A tryptophan on a helix was the landmark of this site, a broad aromatic ring in a neighborhood of polar and acidic side chains. It belonged to our target, a STAS/SEC14 domain-containing protein from Marinicauda, and the binder facing it was a nanobody.

The target sequence, possibly a single domain of the protein, was: MNIDYWKWIGGSCLYARIPAEPEIKDQLEPVIELLELAKSQELDGLAFDFDHAGTPMKRGEDLWQIDQIMAHAMNSSLKVFAIIDRSQRNAWWLDLVSELEKSGLEARLFYDPQLAREWVETRFNS

The starting nanobody was: QVQLVESGGGLVQAGGSLRLSCAASGITARIVGMGWYRQAPGKERELVAGISFVSGRTYYADSVKGRFTISRDNAKNTVYLQMNSLKPEDTAVYYCAANLPSPRGYLYWGQGTQVTVSS

Co-folded model of the target and the binder:
């Protein structure tokens, strides 16, 4: 795995910075690998930081990528899911967040990793 | 490791209907979605319709909305494409695709079935 990640919340959550790629579809392989890692370590939360999100997927083609993420997330211990897109230029994140919440996970989109961390902390300190 | 077999293609007059079927075999328990692409000569392959096995969410290309319906056999990894009010521009090779969990997100492809709509 060629991805920098850090532990948050005493190790119950991982924060990862996703490497920049020309197209966002090429940034999703690291996301899937981190979901598999979160399953193996029985983590409760995952935060993905797309500091430089690539060109958005064509309408309709996001179906497959959302299903991949959903399948891995639902087959894991994850309860909290933060997506950070600093550019705020990619509306398909909203579709992903909607699908995650319909499945019973707590998910939210942020533009600022500090706000994402603060939100995640409220989930575990209730 | 997964094989996809399409059926139901053929020649049909404009305004007619066809129903395509795609049956998946092999290690099918991990399929998370299936769909149909088409490719006309000299054109890029395009997604026509898709269905999530995770949520039941469907997708349709704008060019086929209201005319085509994708459905799934609940007991099997089989999908159908009901194609109504067919037009000559629907003429293409139709490919079944299956979405399986993988780090790369690659789709598995069928061999294709020809649909020809005559005017």

All structures here were computed, and every outcome reflects a predicted interface rather than a measured affinity. Numbering runs sequentially along each chain, not by an antibody scheme. Each mutant was built on, and compared with, the best design so far, which I'll call the reference.

At the outset, the nanobody's Tyr37, Leu47, Asn99 and Leu107 surrounded that tryptophan, the target's Trp64. Further along the target helix, Asp67 hydrogen-bonded to CDR2, and Gln68 to CDR3.

## Ser102→Gly

We begin in CDR3, where Ser102→Gly left the modelled interface essentially unchanged. Serine had bonded to the target's Gln68 through its backbone, and glycine did the same, so the side chain seemed dispensable. The starting design remained the reference.

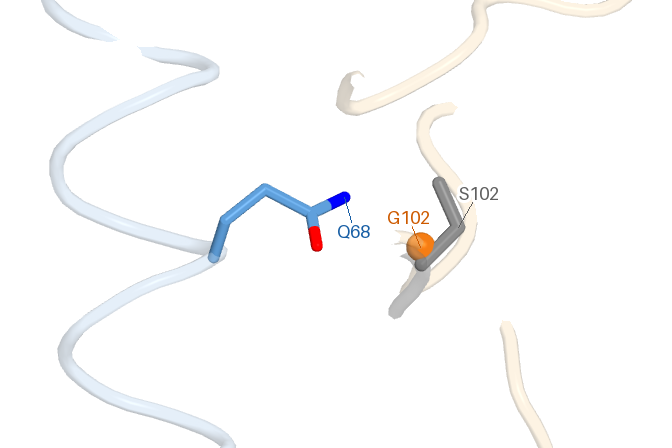
Ser102→Gly beside the target's Gln68, with the old side chain in gray, the new in orange and target residues in blue. Each close-up shows one of several predicted models, with close polar atoms joined by dashes; some don't hold up in repeat predictions, and the text doesn't count them.

## Met34→Tyr

In CDR1, Met34→Tyr also made no real difference and was set aside. Both side chains only grazed the target's Trp64. CDR2 picked up contacts while the binder's Val32 and Tyr37 gave some up, a reshuffling without net benefit.

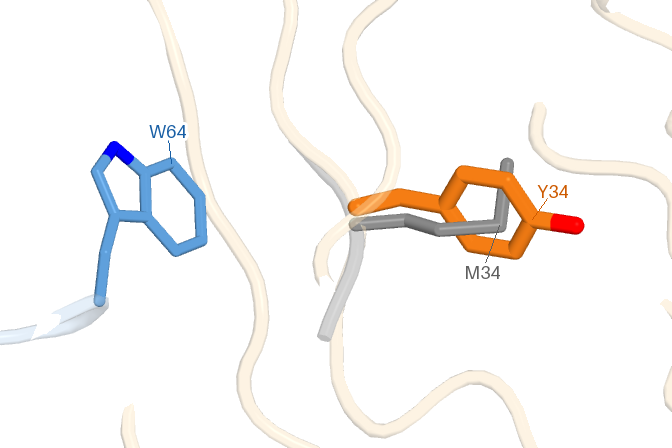
Met34→Tyr with the target's Trp64.

## Pro101→Phe

With Pro101→Phe in CDR3, the modelled interface improved. Proline had hardly reached the target's Gln68 and His72, whereas phenylalanine lay against Ala71, His72 and Asn75. The larger ring probably covered helix surface that had gone unused. Although the binder's Leu47 slipped off Trp64, this mutant became the reference.

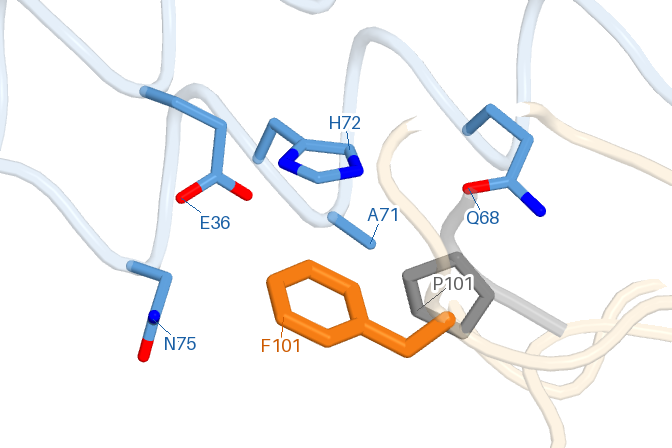
Pro101→Phe with the target's Gln68, Ala71, His72 and Asn75.

## Leu107→Asp

The modelled interaction got weaker with Leu107→Asp, also in CDR3. Leucine had rested against the target's Trp64; aspartate scarcely met it, and the binder's Tyr37 lost both its packing and its hydrogen bond there. A short, charged group was presumably a poor partner for the ring, and leucine stayed.

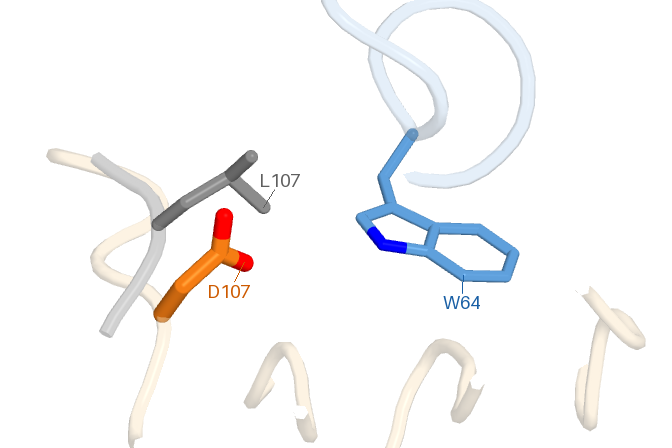
Leu107→Asp near the target's Trp64.

## Gly33→Lys

Gly33→Lys, in CDR1, made the modelled interface deteriorate sharply. Glycine had sat at the edge of contact with the target's Trp64 and Asp67. You might imagine lysine pairing with that aspartate, but no reliable binding arrangement emerged. Lack of room is a plausible, untested explanation. Glycine was retained.

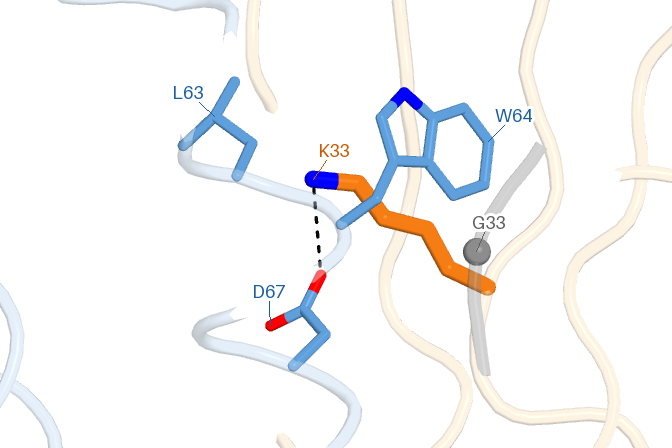
Gly33→Lys with the target's Leu63, Trp64 and Asp67.

## Tyr59→Phe and Ser102→Gly

Together, Tyr59→Phe in CDR2 and Ser102→Gly in CDR3 strengthened the modelled interaction, and both were carried forward. Tyrosine had touched the target's Arg59 and Gly60, phenylalanine only Gly60. Glycine preserved serine's backbone bonds to the target's Gln68 and His72. Its earlier neutral result hints that phenylalanine mattered, but that was in a different background, and the contacts don't explain the gain.

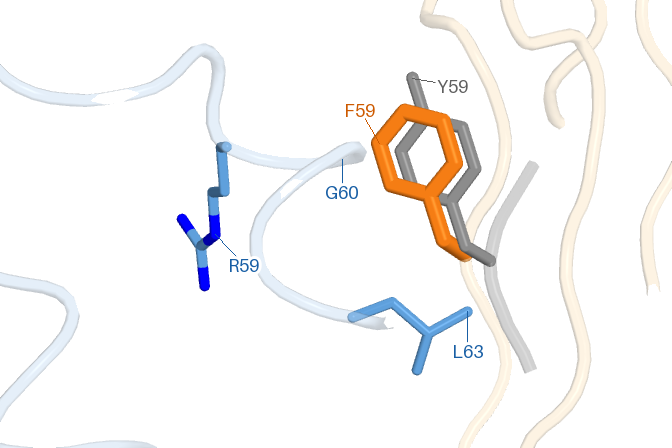
Tyr59→Phe with the target's Arg59, Gly60 and Leu63.

## Leu100→Val

The modelled interface held steady after Leu100→Val in CDR3. Either residue bonded to the target's Gln68 through its backbone, which may be why a shorter hydrophobic side chain was tolerated. The reference kept leucine.

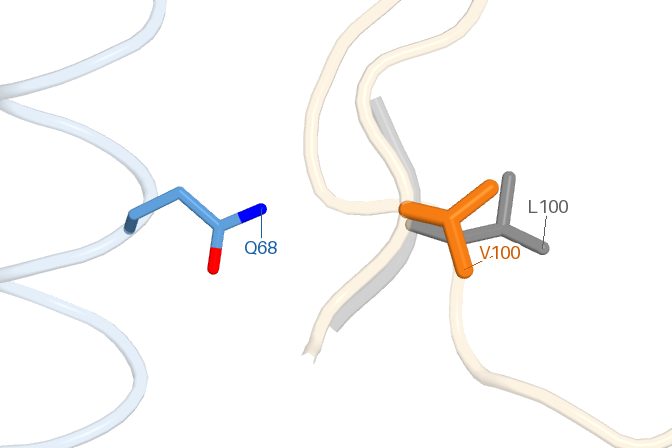
Leu100→Val beside the target's Gln68.

## Val54→Arg and Asn99→Leu

Combining Val54→Arg in CDR2 with Asn99→Leu in CDR3 left the modelled interaction much weaker, and neither was kept. Valine had contacted the target's Met70, while asparagine had hydrogen-bonded to Gln68 and the backbone of Trp64. Leucine's side chain cannot make such bonds, and arginine adds bulk and charge. The complex could not be placed with confidence, and either mutation might have been responsible.

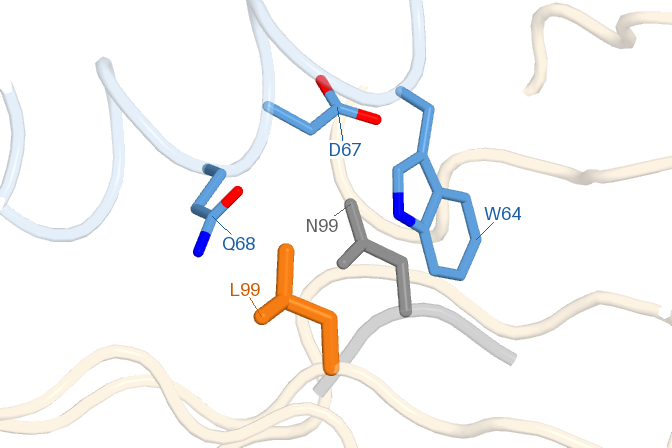
Asn99→Leu with the target's Trp64, Asp67 and Gln68.

## Gly50→Ile

Gly50→Ile, in CDR2, improved the modelled interface and gave us a new reference. Glycine had been only marginally in touch with the target's Leu63 and Trp64, and isoleucine nestled against both, apparently filling a hydrophobic gap. The binder's Ala97 also came against Trp64, and its Val54 against Asp67.

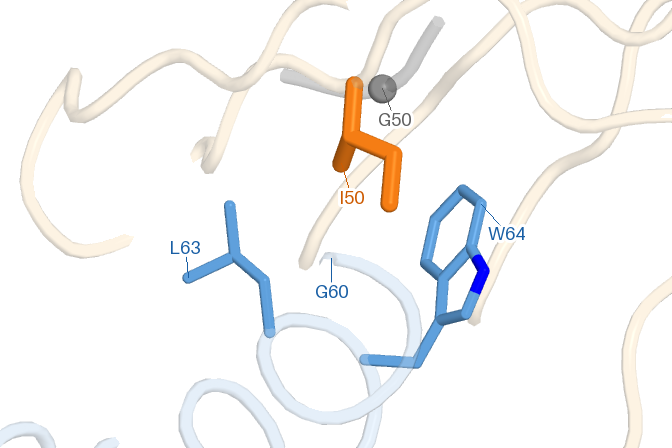
Gly50→Ile with the target's Gly60, Leu63 and Trp64.

## Asn99→Trp

Back in CDR3, Asn99→Trp caused a large deterioration in the modelled interface and was dropped. Asparagine had fitted against the target's Trp64 and Gln68, hydrogen-bonding to both. With tryptophan there was no dependable model of the complex, perhaps because a bulky ring could not substitute for that compact amide.

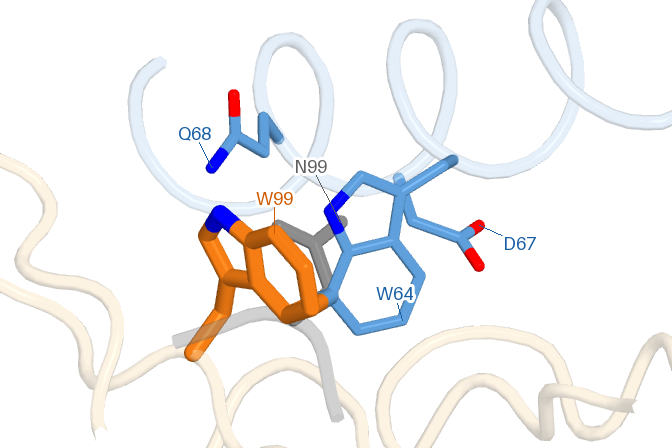
Asn99→Trp with the target's Trp64, Asp67 and Gln68.

## Asn99→Tyr

The modelled interaction was far weaker with Asn99→Tyr too. Tyrosine still touched the target's Trp64 and Gln68, and found a hydrogen bond to Gln65, but asparagine's bonds to Gln68 and the Trp64 backbone were gone. All the replacements tried here were consistent with a need for a small, precisely placed polar group. Asparagine stayed.

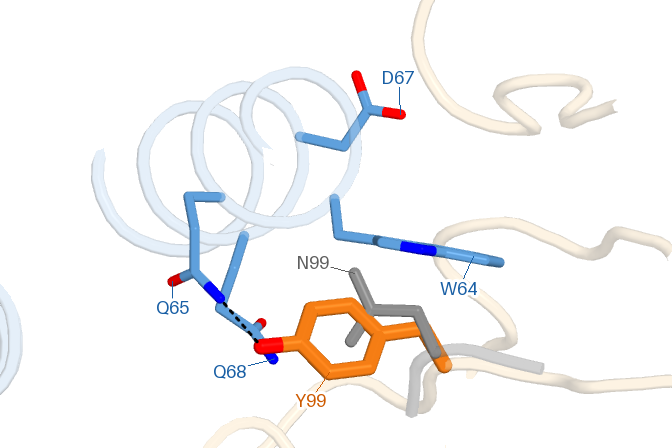
Asn99→Tyr with the target's Trp64, Gln65, Asp67 and Gln68.

## Ser52→Arg

After Ser52→Arg in CDR2, the modelled interface deteriorated badly. Serine had hydrogen-bonded to the target's Asp67; arginine formed salt bridges with Asp67 and Glu99 and touched Ile66. That sounds attractive, but look at the binder's other residues: Leu47 and Val54 lost contacts, and Arg57 left the target's Asp95 and approached its like-charged Lys102. The long side chain probably displaced its neighbors, and serine was kept.

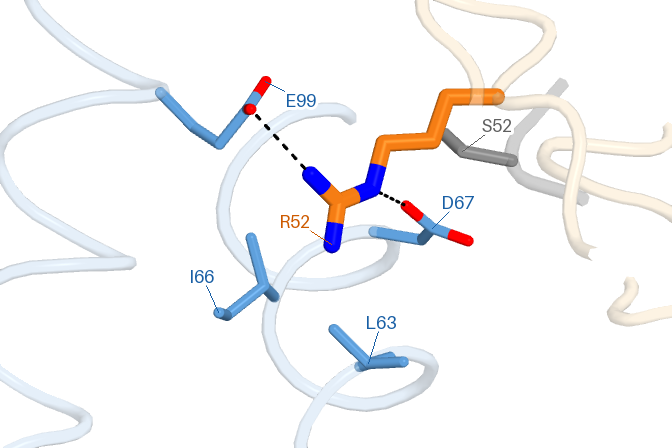
Ser52→Arg with the target's Ile66, Asp67 and Glu99.

## Ala97→Met and Gly102→Leu

A pair of CDR3 mutations, Ala97→Met and Gly102→Leu, weakened the modelled interaction. Methionine touched the target's Trp64, as alanine had. The backbone bond at binder position 102 moved from the target's Gln68 to His72, and the binder's Arg57 lost its packing against Asp95. Extra bulk at either position could have shifted the fit. Neither mutation went forward.

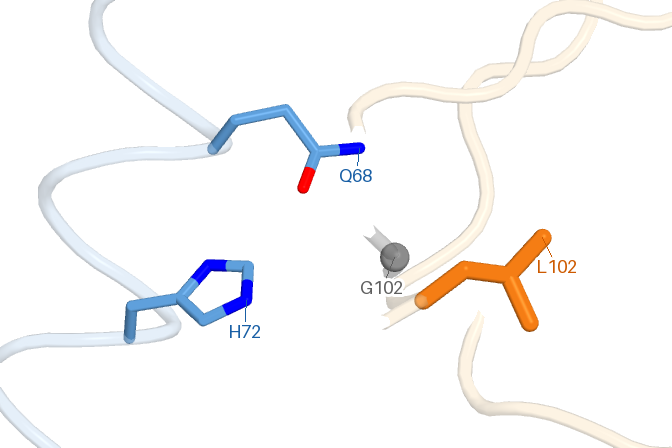
Gly102→Leu with the target's Gln68 and His72.

## Gly105→Val

The modelled interaction got stronger with Gly105→Val in CDR3, and this mutant took over as the reference. Glycine had merely brushed the target's Gln65 and Gln68, while valine settled against both and against Trp64. The binder's Asn99 lost its packing with Gln68, but its Arg104 gained a backbone bond there. Again, a branched hydrophobic side chain seemed to fill vacant space.

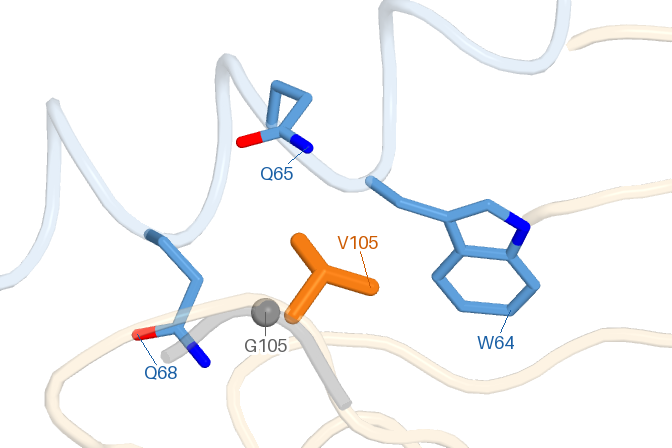
Gly105→Val with the target's Trp64, Gln65 and Gln68.

## Phe101→Leu

Phe101→Leu, in CDR3, left the modelled interface about level. Leucine kept contact with the target's His72 but not Ala71, and the binder's Arg30 lost its bond to the Ala71 backbone. Hydrophobic bulk against His72 may therefore have mattered more than aromaticity. Phenylalanine remained in the reference.

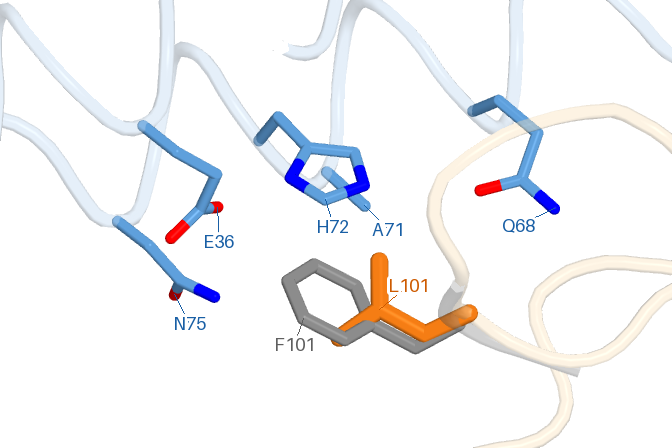
Phe101→Leu with the target's Ala71, His72 and Asn75.

## Val32→Pro and Gly102→Asp

Val32→Pro in CDR1, together with Gly102→Asp in CDR3, greatly weakened the modelled interaction. Proline extended valine's contact with the target's Asp67 to Gln68 and Ala71, but aspartate lacked glycine's backbone bonds to Gln68 and His72. The binder's Arg104 also let go of Gln68, and its Val105 of Trp64. CDR3 appeared to have shifted, though either mutation could have caused that. Both were discarded.

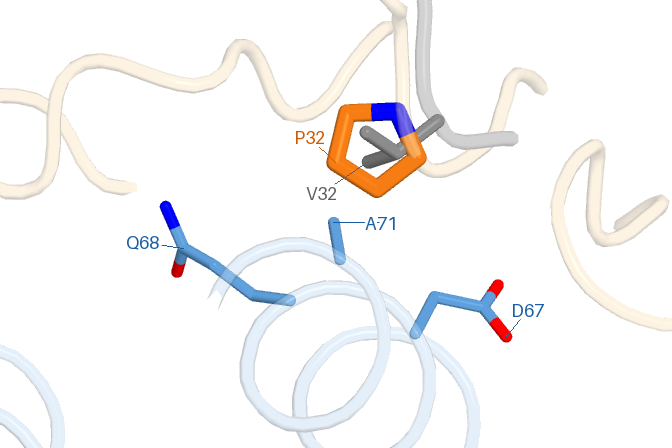
Val32→Pro with the target's Asp67, Gln68 and Ala71.

## Ile50→Thr and Leu100→Asn

The modelled interface deteriorated steeply with Ile50→Thr in CDR2 and Leu100→Asn in CDR3. Threonine kept isoleucine's contact with the target's Trp64 but not Leu63. Asparagine preserved the backbone bond to Gln68, yet the neighboring Asn99 lost its bond to the Trp64 backbone. Both mutations traded hydrophobic for polar side chains, and their effects could not be separated. The reference stood.

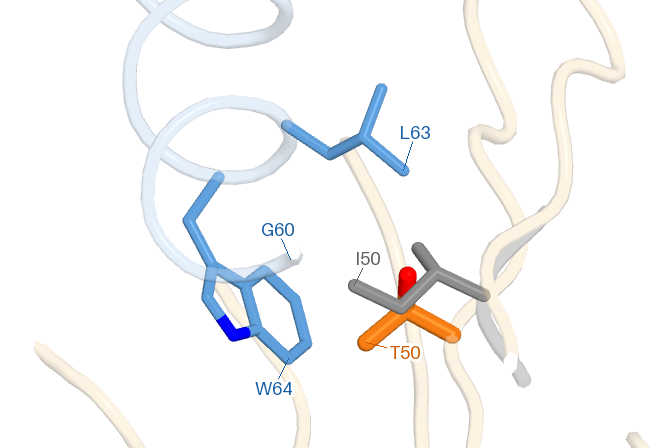
Ile50→Thr with the target's Gly60, Leu63 and Trp64.

## Gly35→His and Arg57→Pro

With Gly35→His in CDR1 and Arg57→Pro in CDR2, the modelled interaction became much weaker. Histidine pressed against the target's Trp64, which glycine had only skimmed, while the binder's Tyr37 lost its hold on that ring. Proline still touched the target's Leu63 but forfeited arginine's salt bridges to Asp95 and Glu99. Crowding, lost charge pairing or both may have been to blame, and neither mutation was kept.

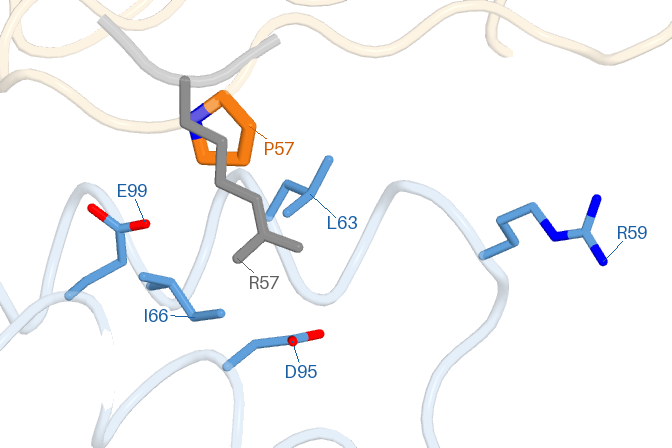
Arg57→Pro with the target's Leu63, Asp95 and Glu99.

## The design and its target

The best design overall carried Gly50→Ile, Tyr59→Phe, Pro101→Phe, Ser102→Gly and Gly105→Val. Its modelled interface was confidently predicted and greatly improved over the start.

Its sequence was: QVQLVESGGGLVQAGGSLRLSCAASGITARIVGMGWYRQAPGKERELVAIISFVSGRTFYADSVKGRFTISRDNAKNTVYLQMNSLKPEDTAVYYCAANLFGPRVYLYWGQGTQVTVSS

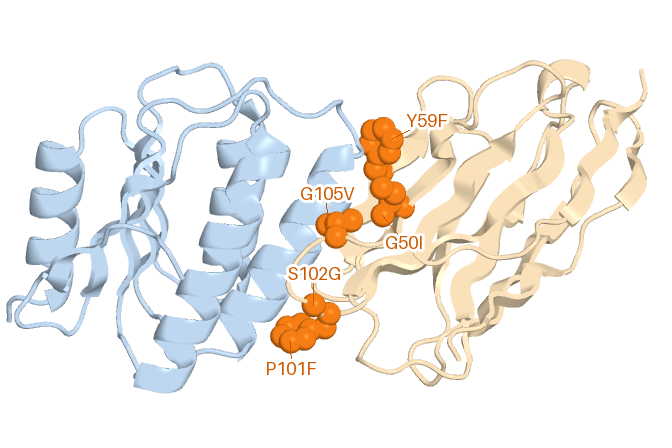
The whole final complex, with the target in pale blue, the binder in pale orange and side chains that differ from the start as orange spheres.

So what did this target want? The predictions favored a hydrophobic enclosure for its Trp64, built from the binder's Ile50, Ala97, Val105 and Leu107, with Tyr37 adding a hydrogen bond. They also favored a sizeable hydrophobic residue, phenylalanine or leucine, at binder position 101 against the target's His72.

Polar contacts appeared to need an exact fit: the binder's Asn99 for the target's Gln68 and Trp64 backbone, and its small Ser52 for Asp67. The CDR3 backbone at positions 100, 102 and 104 also held Gln68. In the final model the binder's Arg57 paired with the target's Asp95 and Glu99, and its Arg104 with Glu29, although neither arginine was tested alone.

The predictions argued against lysine at binder position 33, arginine at 52, large rings at 99 and aspartate at 107. Overall, they favored filling gaps along the target helix with hydrophobic side chains while preserving the close hydrogen bonds already there.